Designing a minibinder for a Burkholderiaceae oxidoreductase

The target is an NAD(P)-dependent oxidoreductase from Burkholderiaceae.

Target sequence: MRKHDALISDCDNHEERILKILVTGGAGFLGAYIFDALTRAGSEVHAYDRAQVPADLAWVAKGLPDALIHGEIADFASLSSACSSVRPDVIVHAAARVGFEPSLEDPSGFYQTNVMGFVNVCEVARAFGVRKVVLISSNTACHAGVGPVQKETDPAFSIVRANPSAHYGTSKMISEAIGMSYGQFHGIDFRALRVAAVYGFGMRTPLYIKPMIENAVDGLKTTFATGGRMKRDLTHVLDVGRAVAAAVHFDGTQPGQSRVINIAAGNLVSPAEIARIVRDMVPGAEIDIGDTLTPLEEENLKSRVPLDIGMAKNLLGWAPQFQIERGIAEYLETYRNYRES

Starting binder: SMMRDFLMMYDEFEFSDLIAQMMAIVRGDPDLEAEFRRGRRGIYRLYYGDDDDDDDDDDEITDEVEESLDALLEKIIERFEELKDDDDDDDDN

Modelled complex:
């Protein structure tokens, strides 16, 4: 969204300070959309990532490849150099190691990146006077509540069982605790945004919504024998970008108010519902999905509840704009435009 | 494949939890546990796909590998139900 600059006619000593923001993990799916959202909001945005920007994400976030500083979060000297060069007002931390194989094959390396990498972010923030750190956390940081919705106030720690999301969920829980300590004892404005499953053009995970949309556009068939009732809270990536922009610009958390905020659609949608919506939007789409669940799917569905988003509304003035029908329409149109470009 | 369809119901953050759940199910059955460990790389490849950005193109999933992973999933589900039956309290007690 562009602002019309021609209306600024005040000739007196007006000075508009542009926030400088460093986004770690900026070459990733979520990082690219965060970069784009913050840039559109008028900030000077730099990215920090070990990877190059993939072509589809460079298409989404114009200017991101030119704003990328190459480095790893576990490399304190490299991160310090980036911080010294940029002198950011805010760090948005979206970098994380994910994935099954790294988590199980190399647990200590996983924590070195995800936990000690975040300590490095907090230490450069302290050393260079960074005023705010926004952590992209996860709904998996919570040890799963037992209520009808997942709340930020649900226990994050259990003395009787490990985090169900293994080392990933544990690393996010630890990072939230670390950020709270840096906030309280070192004066950094710490915020954590717990995101649910994120979807949109450029997503890397093969979650069923991706082939349902992309195959439909490409004229390919998509078939799932089971799983049509495996509903979940699906969060559109543009809404996450808006939430980060809101958190970056927010000043005003009162004593006793949470610094951890759920960012989600706040409702569950099923794969069968998504298939129906895609078929309605793409004439001739061939998407078949069976309603039967495997016994493991039946067991795992028991713990799927929506995230409570009331705190995001009350503290950030944020609510999702992309419920599933609008979200599918946006993804579909963006994928078509990319394919035609 | 049945395994591919099953995996696609889970996002990347749930994927590690799902694999840990499968590991817990196969524990105590040495033959099935060994089969799971051998199949773990194939499960990873099914979930993340043959990404064009992957530098190692030699690890394509064949129909034979997919069939063996489908059979593995069936055995895991079967054992899950066995363990669930063994752990259930009888209401008659």
């Amino acid at each position: 969204m562009r602002k019309h600059d021609a209306l600024i006619s005040d000739c007196d000593n007006h000075e508009e300070r542009i926030l400088k923001i460093l986004v770690t993990g900026g070459a990733g799916f979520l990082g690219a959309y965060i970069f784009d959202a913050l840039t559109r909001a008028g900030s000077e945005v730099h990215a920090y990532d070990r990877a190059q920007v993939p072509a589809d994400l460079a298409w989404v976030a114009k200017g991101l490849p030119d704003a990328l500083i190459h480095g790893e979060i576990a490399d304190f000297a490299s991160l310090s150099s980036a911080c010294s060069s940029v002198r950011p007002d805010v760090i948005v931390h979206a970098a994380a190691r994910v994935g099954f194989e790294p988590s199980l094959e190399d647990p200590s390396g996983f924590y070195q990146t995800n936990v000690m990498g975040f300590v490095n972010v907090c230490e450069v923030a302290r050393a260079f006077g960074v005023r705010k750190v926004v952590l992209i956390s996860s709904n998996t940081a919570c040890h799963a509540g037992v209520g009808p919705v997942q709340k930020e106030t649900d226990p994050a720690f259990s003395i009787v069982r490990a985090n169900p999301s293994a080392h990933y969920g544990t690393s996010k829980m630890i990072s939230e605790a670390i950020g709270m300590s840096y906030g309280q004892f070192h004066g950094i404005d710490f915020r954590a945004l717990r995101v649910a499953a994120v979807y949109g053009f450029g997503m890397r995970t093969p979650l069923y919504i991706k082939p349902m949309i992309e195959n439909a556009v490409d004229g390919l068939k998509t078939t799932f024998a089971t799983g049509g009732r495996m509903k979940r809270d699906l969060t559109h990536v543009l809404d996450v970008g808006r939430a980060v922009a809101a958190a970056v610009h927010f000043d005003g958390t009162q004593p006793g108010q949470s610094r951890v905020i759920n960012i989600a659609a706040g409702n569950l949608v099923s794969p069968a519902e998504i298939a129906r919506i895609v078929r309605d939007m793409v004439p001739g789409a061939e998407i078949d999905i069976g309603d039967t669940l495997t016994p493991l799917e039946e067991e795992n569905l028991k713990s799927r509840v929506p995230l409570d988003i009331g705190m995001a509304k009350n503290l950030l003035g944020w609510a999702p704009q992309f419920q599933i029908e609008r979200g599918i329409a946006e993804y579909l149109e963006t994928y078509r435009n990319y394919r035609e470009s | 494949s049945m395994m591919r369809d099953f995996l696609m119901m889970y996002d990347e953050f749930e994927f590690s939890d799902l694999i840990a759940q499968m590991m817990a199910i196969v524990r105590g059955d040495p033959d099935l546990e060994a089969e799971f460990r051998r199949g773990r790389r194939g499960i990873y490849r099914l979930y993340y796909g043959d990404d064009d950005d992957d530098d190692d193109d030699d690890d394509e999933i064949t129909d034979e590998v997919e069939e063996s992973l489908d059979a593995l999933l069936e055995k895991i589900i079967e054992r899950f139900e066995e363990l669930k039956d063994d752990d259930d309290d009888d209401d008659d007690n």

All structures and binding effects here are computed, not measured.

How does the starting binder, the first reference, respond to p.Tyr10Trp with p.Ile25Val?

Prediction: The variant is expected to be a much weaker binder. In the reference, loop residue Tyr10 packs against target Met230 and hydrogen-bonds to target Asn300, while Ile25 in helix 2 rests on target Leu296. The variant finds no reliable binding position, and either swap could be responsible.

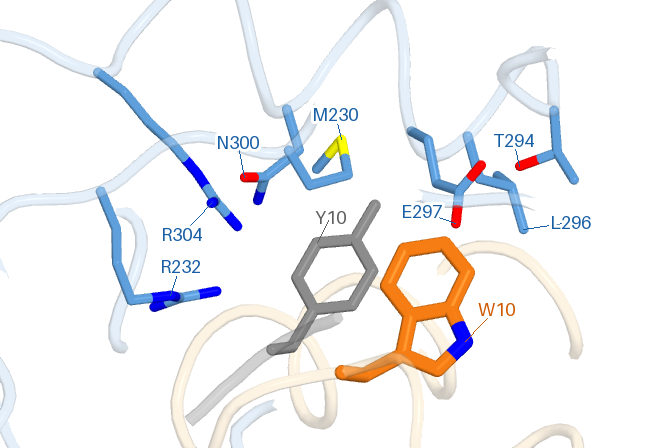
The p.Tyr10Trp swap near target Met230 and Asn300, with the old side chain gray, the new one orange and target residues blue. Here and below, any dashes link polar atoms that lie close in one sampled model; only those that persist from model to model count as bonds in the text.

What follows from p.Glu12Ala with p.Arg40Ala?

Prediction: The pair is predicted to be severely damaging. Alanine can supply neither the hydrogen bond from Glu12 (helix 2) to target Thr205 nor the salt bridge from Arg40 (helix 3) to target Glu105. Those losses may matter, but the variant's placement is too uncertain to tell.

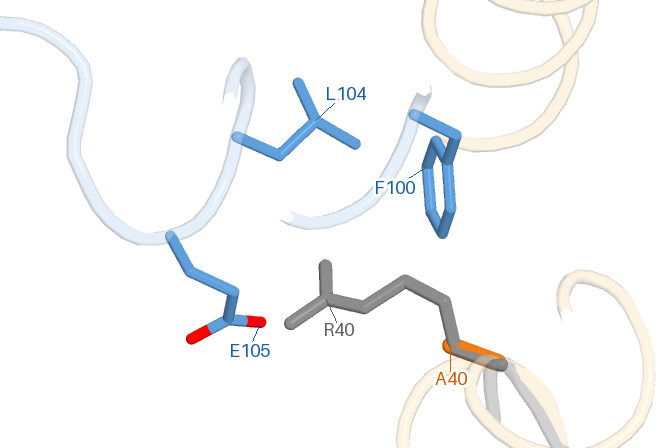
The p.Arg40Ala swap, overlaid on the reference pose, near target Phe100, Leu104 and Glu105.

What about p.Met8Trp with p.Ser16Gln?

Prediction: These swaps are predicted to improve binding, and the variant becomes the reference. In helix 1, Trp8 keeps methionine's contacts with target Pro206, Pro211 and Phe224, plus a backbone hydrogen bond to target Tyr208. Its broad ring may cover this nonpolar patch better. Gln16 in helix 2, like serine, only grazes the target, though neither swap is tested alone.

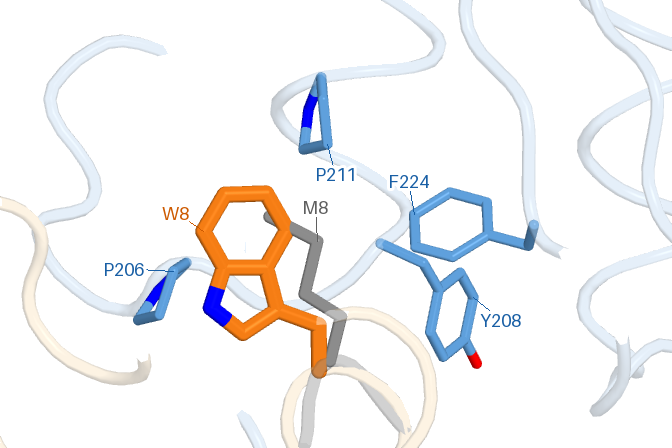
The p.Met8Trp swap beside target Pro206, Tyr208, Pro211 and Phe224.

How does p.Trp8Gln fare alongside p.Tyr48Thr?

Prediction: A weaker binder is expected, so the reference stays. Polar Gln8 keeps the backbone bond but loses target Pro211. In helix 3, Tyr48 packs on target Gly99 and hydrogen-bonds to its backbone, whereas the shorter threonine makes no lasting contact. Either loss could contribute.

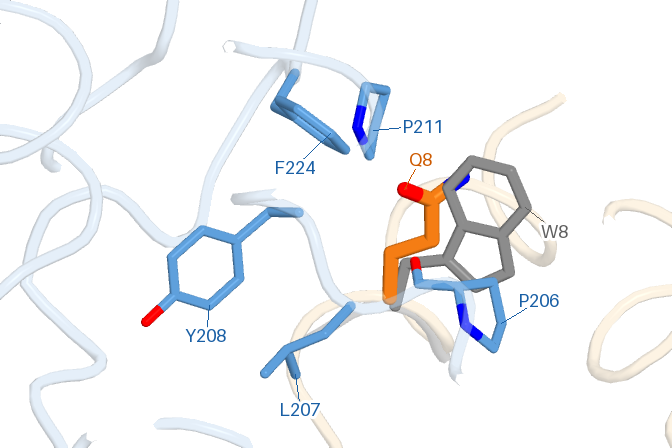
The p.Trp8Gln swap beside target Pro206, Pro211 and Phe224.

What happens with p.Phe13Glu and p.Gln16Asp, both in helix 2?

Prediction: The combination is predicted to be advantageous and becomes the reference. Phe13 packs on target Val98 and Tyr168; Glu13 keeps the tyrosine contact and hydrogen-bonds to target Ser138 and Tyr168, whose hydroxyls suit a carboxylate. Asp16 replaces glancing contacts with packing on target Gly99 and Phe100 and a hydrogen bond to the latter's backbone. These polar links plausibly explain the gain.

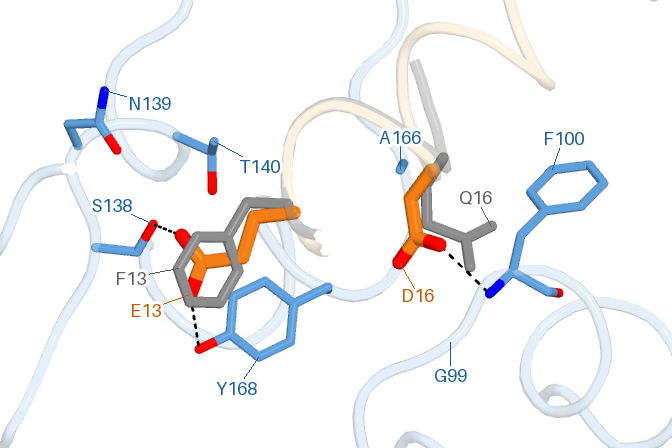
The p.Phe13Glu and p.Gln16Asp swaps near target Gly99, Phe100, Ser138 and Tyr168.

What is the effect of p.Tyr10Leu with p.Tyr47Phe?

Prediction: This pair is predicted to impair binding sharply. Leu10 loses tyrosine's packing on target Met230 and its hydrogen bond to target Asn300, merely brushing other residues. In helix 3, position 47 shifts from target Pro206 to Thr205. Both variants replacing Tyr10 fare badly, suggesting that its ring and hydroxyl matter, although each carries a second swap.

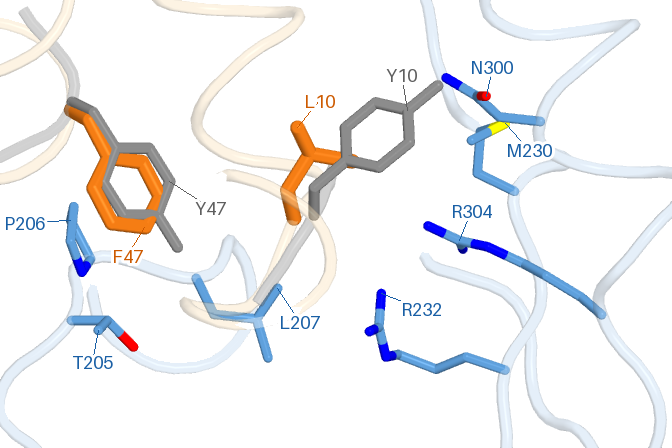
The p.Tyr10Leu and p.Tyr47Phe swaps near target Thr205, Pro206, Met230 and Asn300.

How do p.Asp17Gly and p.Glu81Leu affect the reference?

Prediction: The variant is expected to be a stronger binder and takes over as the reference. In helix 2, Gly17 gives up aspartate's hydrogen bond to the backbone of target Ala166. In helix 4, Leu81 packs on target Pro295 as glutamate does, perhaps as a better match for that nonpolar ring. Elsewhere, binder Arg4 and Asp16 gain hydrogen bonds to the target's Thr223 backbone and Ser103, respectively. The cause of the gain remains unresolved.

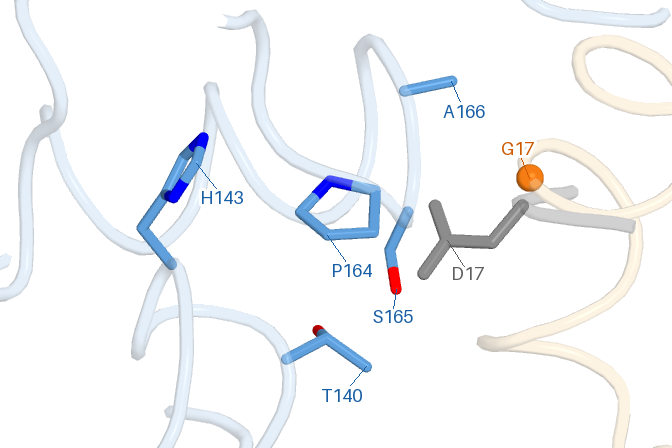
The p.Asp17Gly swap near target Pro164, Ser165 and Ala166.

What comes of p.Asp16Gln with p.Tyr44Arg?

Prediction: The swaps are predicted to be tolerated, without gain, and are not kept. Gln16 preserves the hydrogen bond to target Ser103 and adds bonds to the backbone of target His167 and Tyr168. In helix 3, position 44 trades packing on target Pro102 for Phe100. Extra hydrogen bonds need not bring a net benefit.

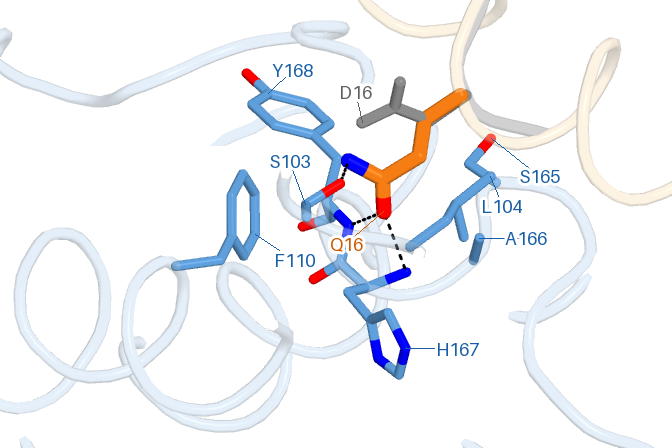
The p.Asp16Gln swap near target Ser103, His167 and Tyr168.

And the loop swaps p.Asp51Tyr and p.Asp57Ala?

Prediction: Binding is expected to stay about the same, as does the reference. Neither aspartate touches the target consistently, nor does Ala57. Tyr51 reaches target Pro206 and Lys210, but binder Arg4 loses its bond to target Thr223, possibly offsetting any benefit.

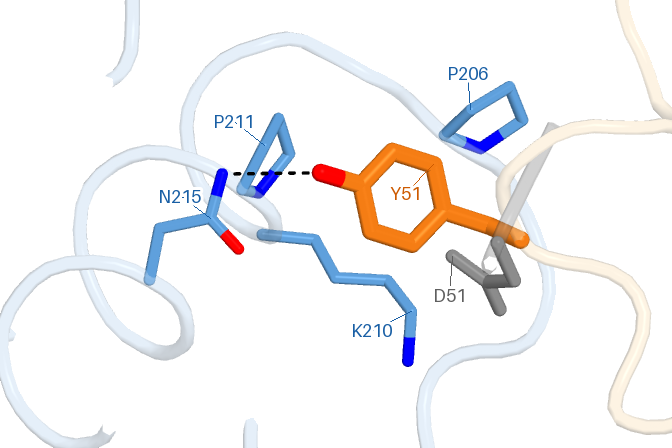
The p.Asp51Tyr swap near target Pro206 and Lys210.

What if p.Tyr44Arg is paired with p.Asp51Tyr?

Prediction: This pairing is predicted to be neutral and is not adopted. Arg44 again packs on target Phe100 instead of Pro102, while Tyr51 only skims target Arg204. Its changing partners suggest that this loop position has no firm site on the target.

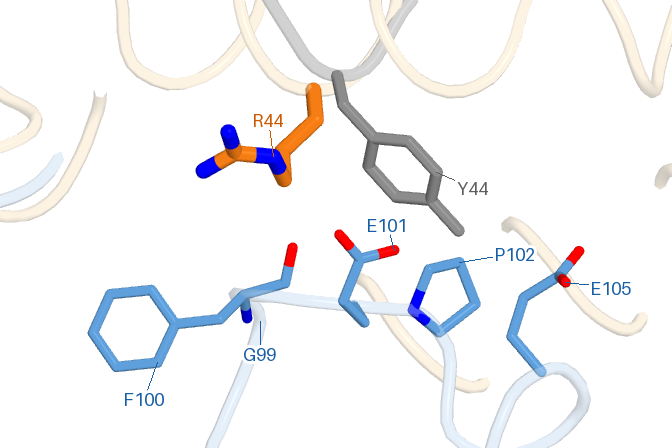
The p.Tyr44Arg swap near target Phe100 and Pro102.

How about p.Asp16Gln with p.Asp51Tyr?

Prediction: Little change in binding is expected, so the reference holds. Where Asp16 bonds to target Ser103, Gln16 bonds to the backbone of target Val98 and Ser103 and packs on target Pro102 and Tyr168. Tyr51 meets target Pro206 and Lys210. Position 16 seems to accept either polar side chain.

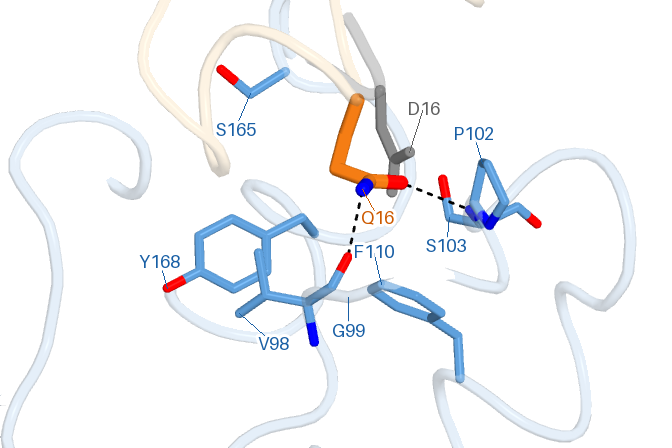
The p.Asp16Gln swap near target Val98, Pro102, Ser103 and Tyr168.

What do p.Ala20Val and p.Met23Arg do in helix 2?

Prediction: They are predicted to be tolerated but no better, and are left behind. The larger Val20 turns alanine's light touch on target Leu104 into packing, while Arg23, like methionine, hardly reaches that leucine. Both positions appear peripheral.

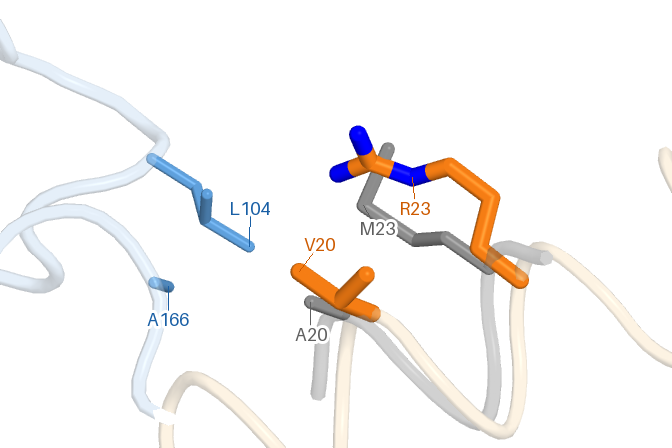
The p.Ala20Val and p.Met23Arg swaps near target Leu104 and Ala166.

How does p.Glu12Leu with p.Glu13Asn compare?

Prediction: An equally strong binder is expected, and the reference is retained. Leu12 packs on target Val98 and Thr205 just as glutamate does, so charge seems dispensable there. Asn13 loses the hydrogen bond to target Tyr168 but still packs on it and bonds to target Ser138, suggesting that a neutral polar group can serve.

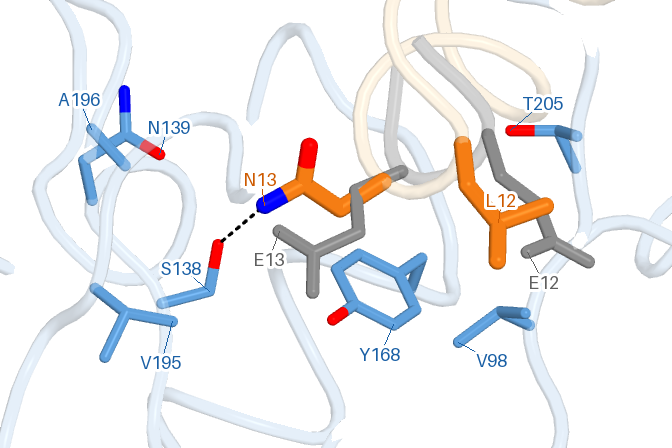
The p.Glu12Leu and p.Glu13Asn swaps near target Val98, Ser138, Tyr168 and Thr205.

What results from p.Asp5Phe with p.Glu14Trp?

Prediction: These swaps are predicted to impair binding heavily and are dropped. In the reference, Asp5 in helix 1 packs on target Phe224 and hydrogen-bonds to the backbone of target Ala225. Glu14 in helix 2 forms salt bridges with target Arg232 and Arg304. Bulky aromatics cannot reproduce these charged and polar links, which may be why no dependable complex emerges.

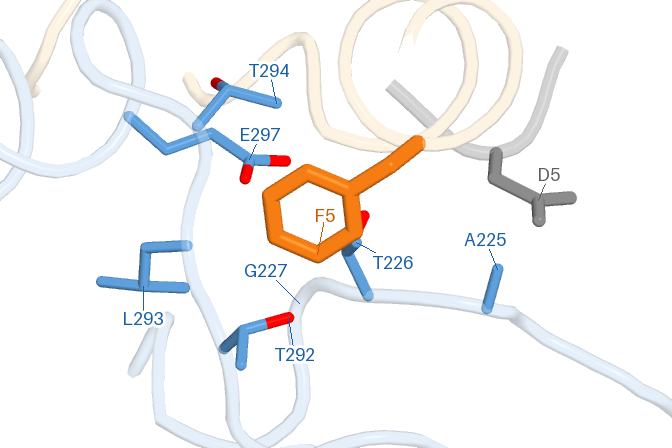
The p.Asp5Phe swap, overlaid on the reference pose, near target Ala225, Thr226 and Gly227.

The best design carries p.Met8Trp, p.Phe13Glu, p.Ser16Asp, p.Asp17Gly and p.Glu81Leu, and is expected to be a much stronger binder than the start.

Final binder: SMMRDFLWMYDEEEFDGLIAQMMAIVRGDPDLEAEFRRGRRGIYRLYYGDDDDDDDDDDEITDEVEESLDALLEKIIERFLELKDDDDDDDDN

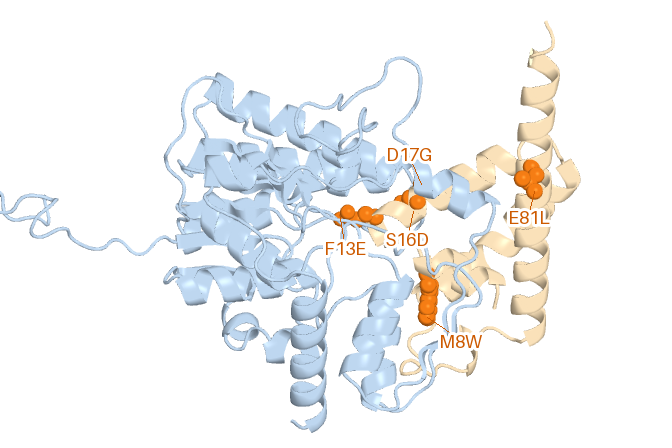
The final complex, with the target pale blue, the binder pale orange and side chains that differ from the start as orange spheres.

The predictions favor a binder that combines nonpolar packing with well-placed polar groups. Trp8 covers target Pro206, Pro211 and Phe224, and Tyr10 joins target Met230 and Asn300. Binder Phe6, Ile25, Phe80 and Leu81 cover the patch around target Pro295 and Leu296. Acidic Asp11 and Glu14 pair with the target's Arg232, with Glu14 also reaching target Arg304, while binder Arg40 meets target Glu105. Positions 13 and 16 suit hydrogen-bonding side chains facing target Ser138 and Ser103.

Judging from paired swaps, the predictions argue against replacing Tyr10, putting glutamine at 8 with threonine at 48, trimming positions 12 and 40 to alanine, or placing aromatics at 5 and 14. Added contacts from positions 20 and 51 bring no clear predicted gain.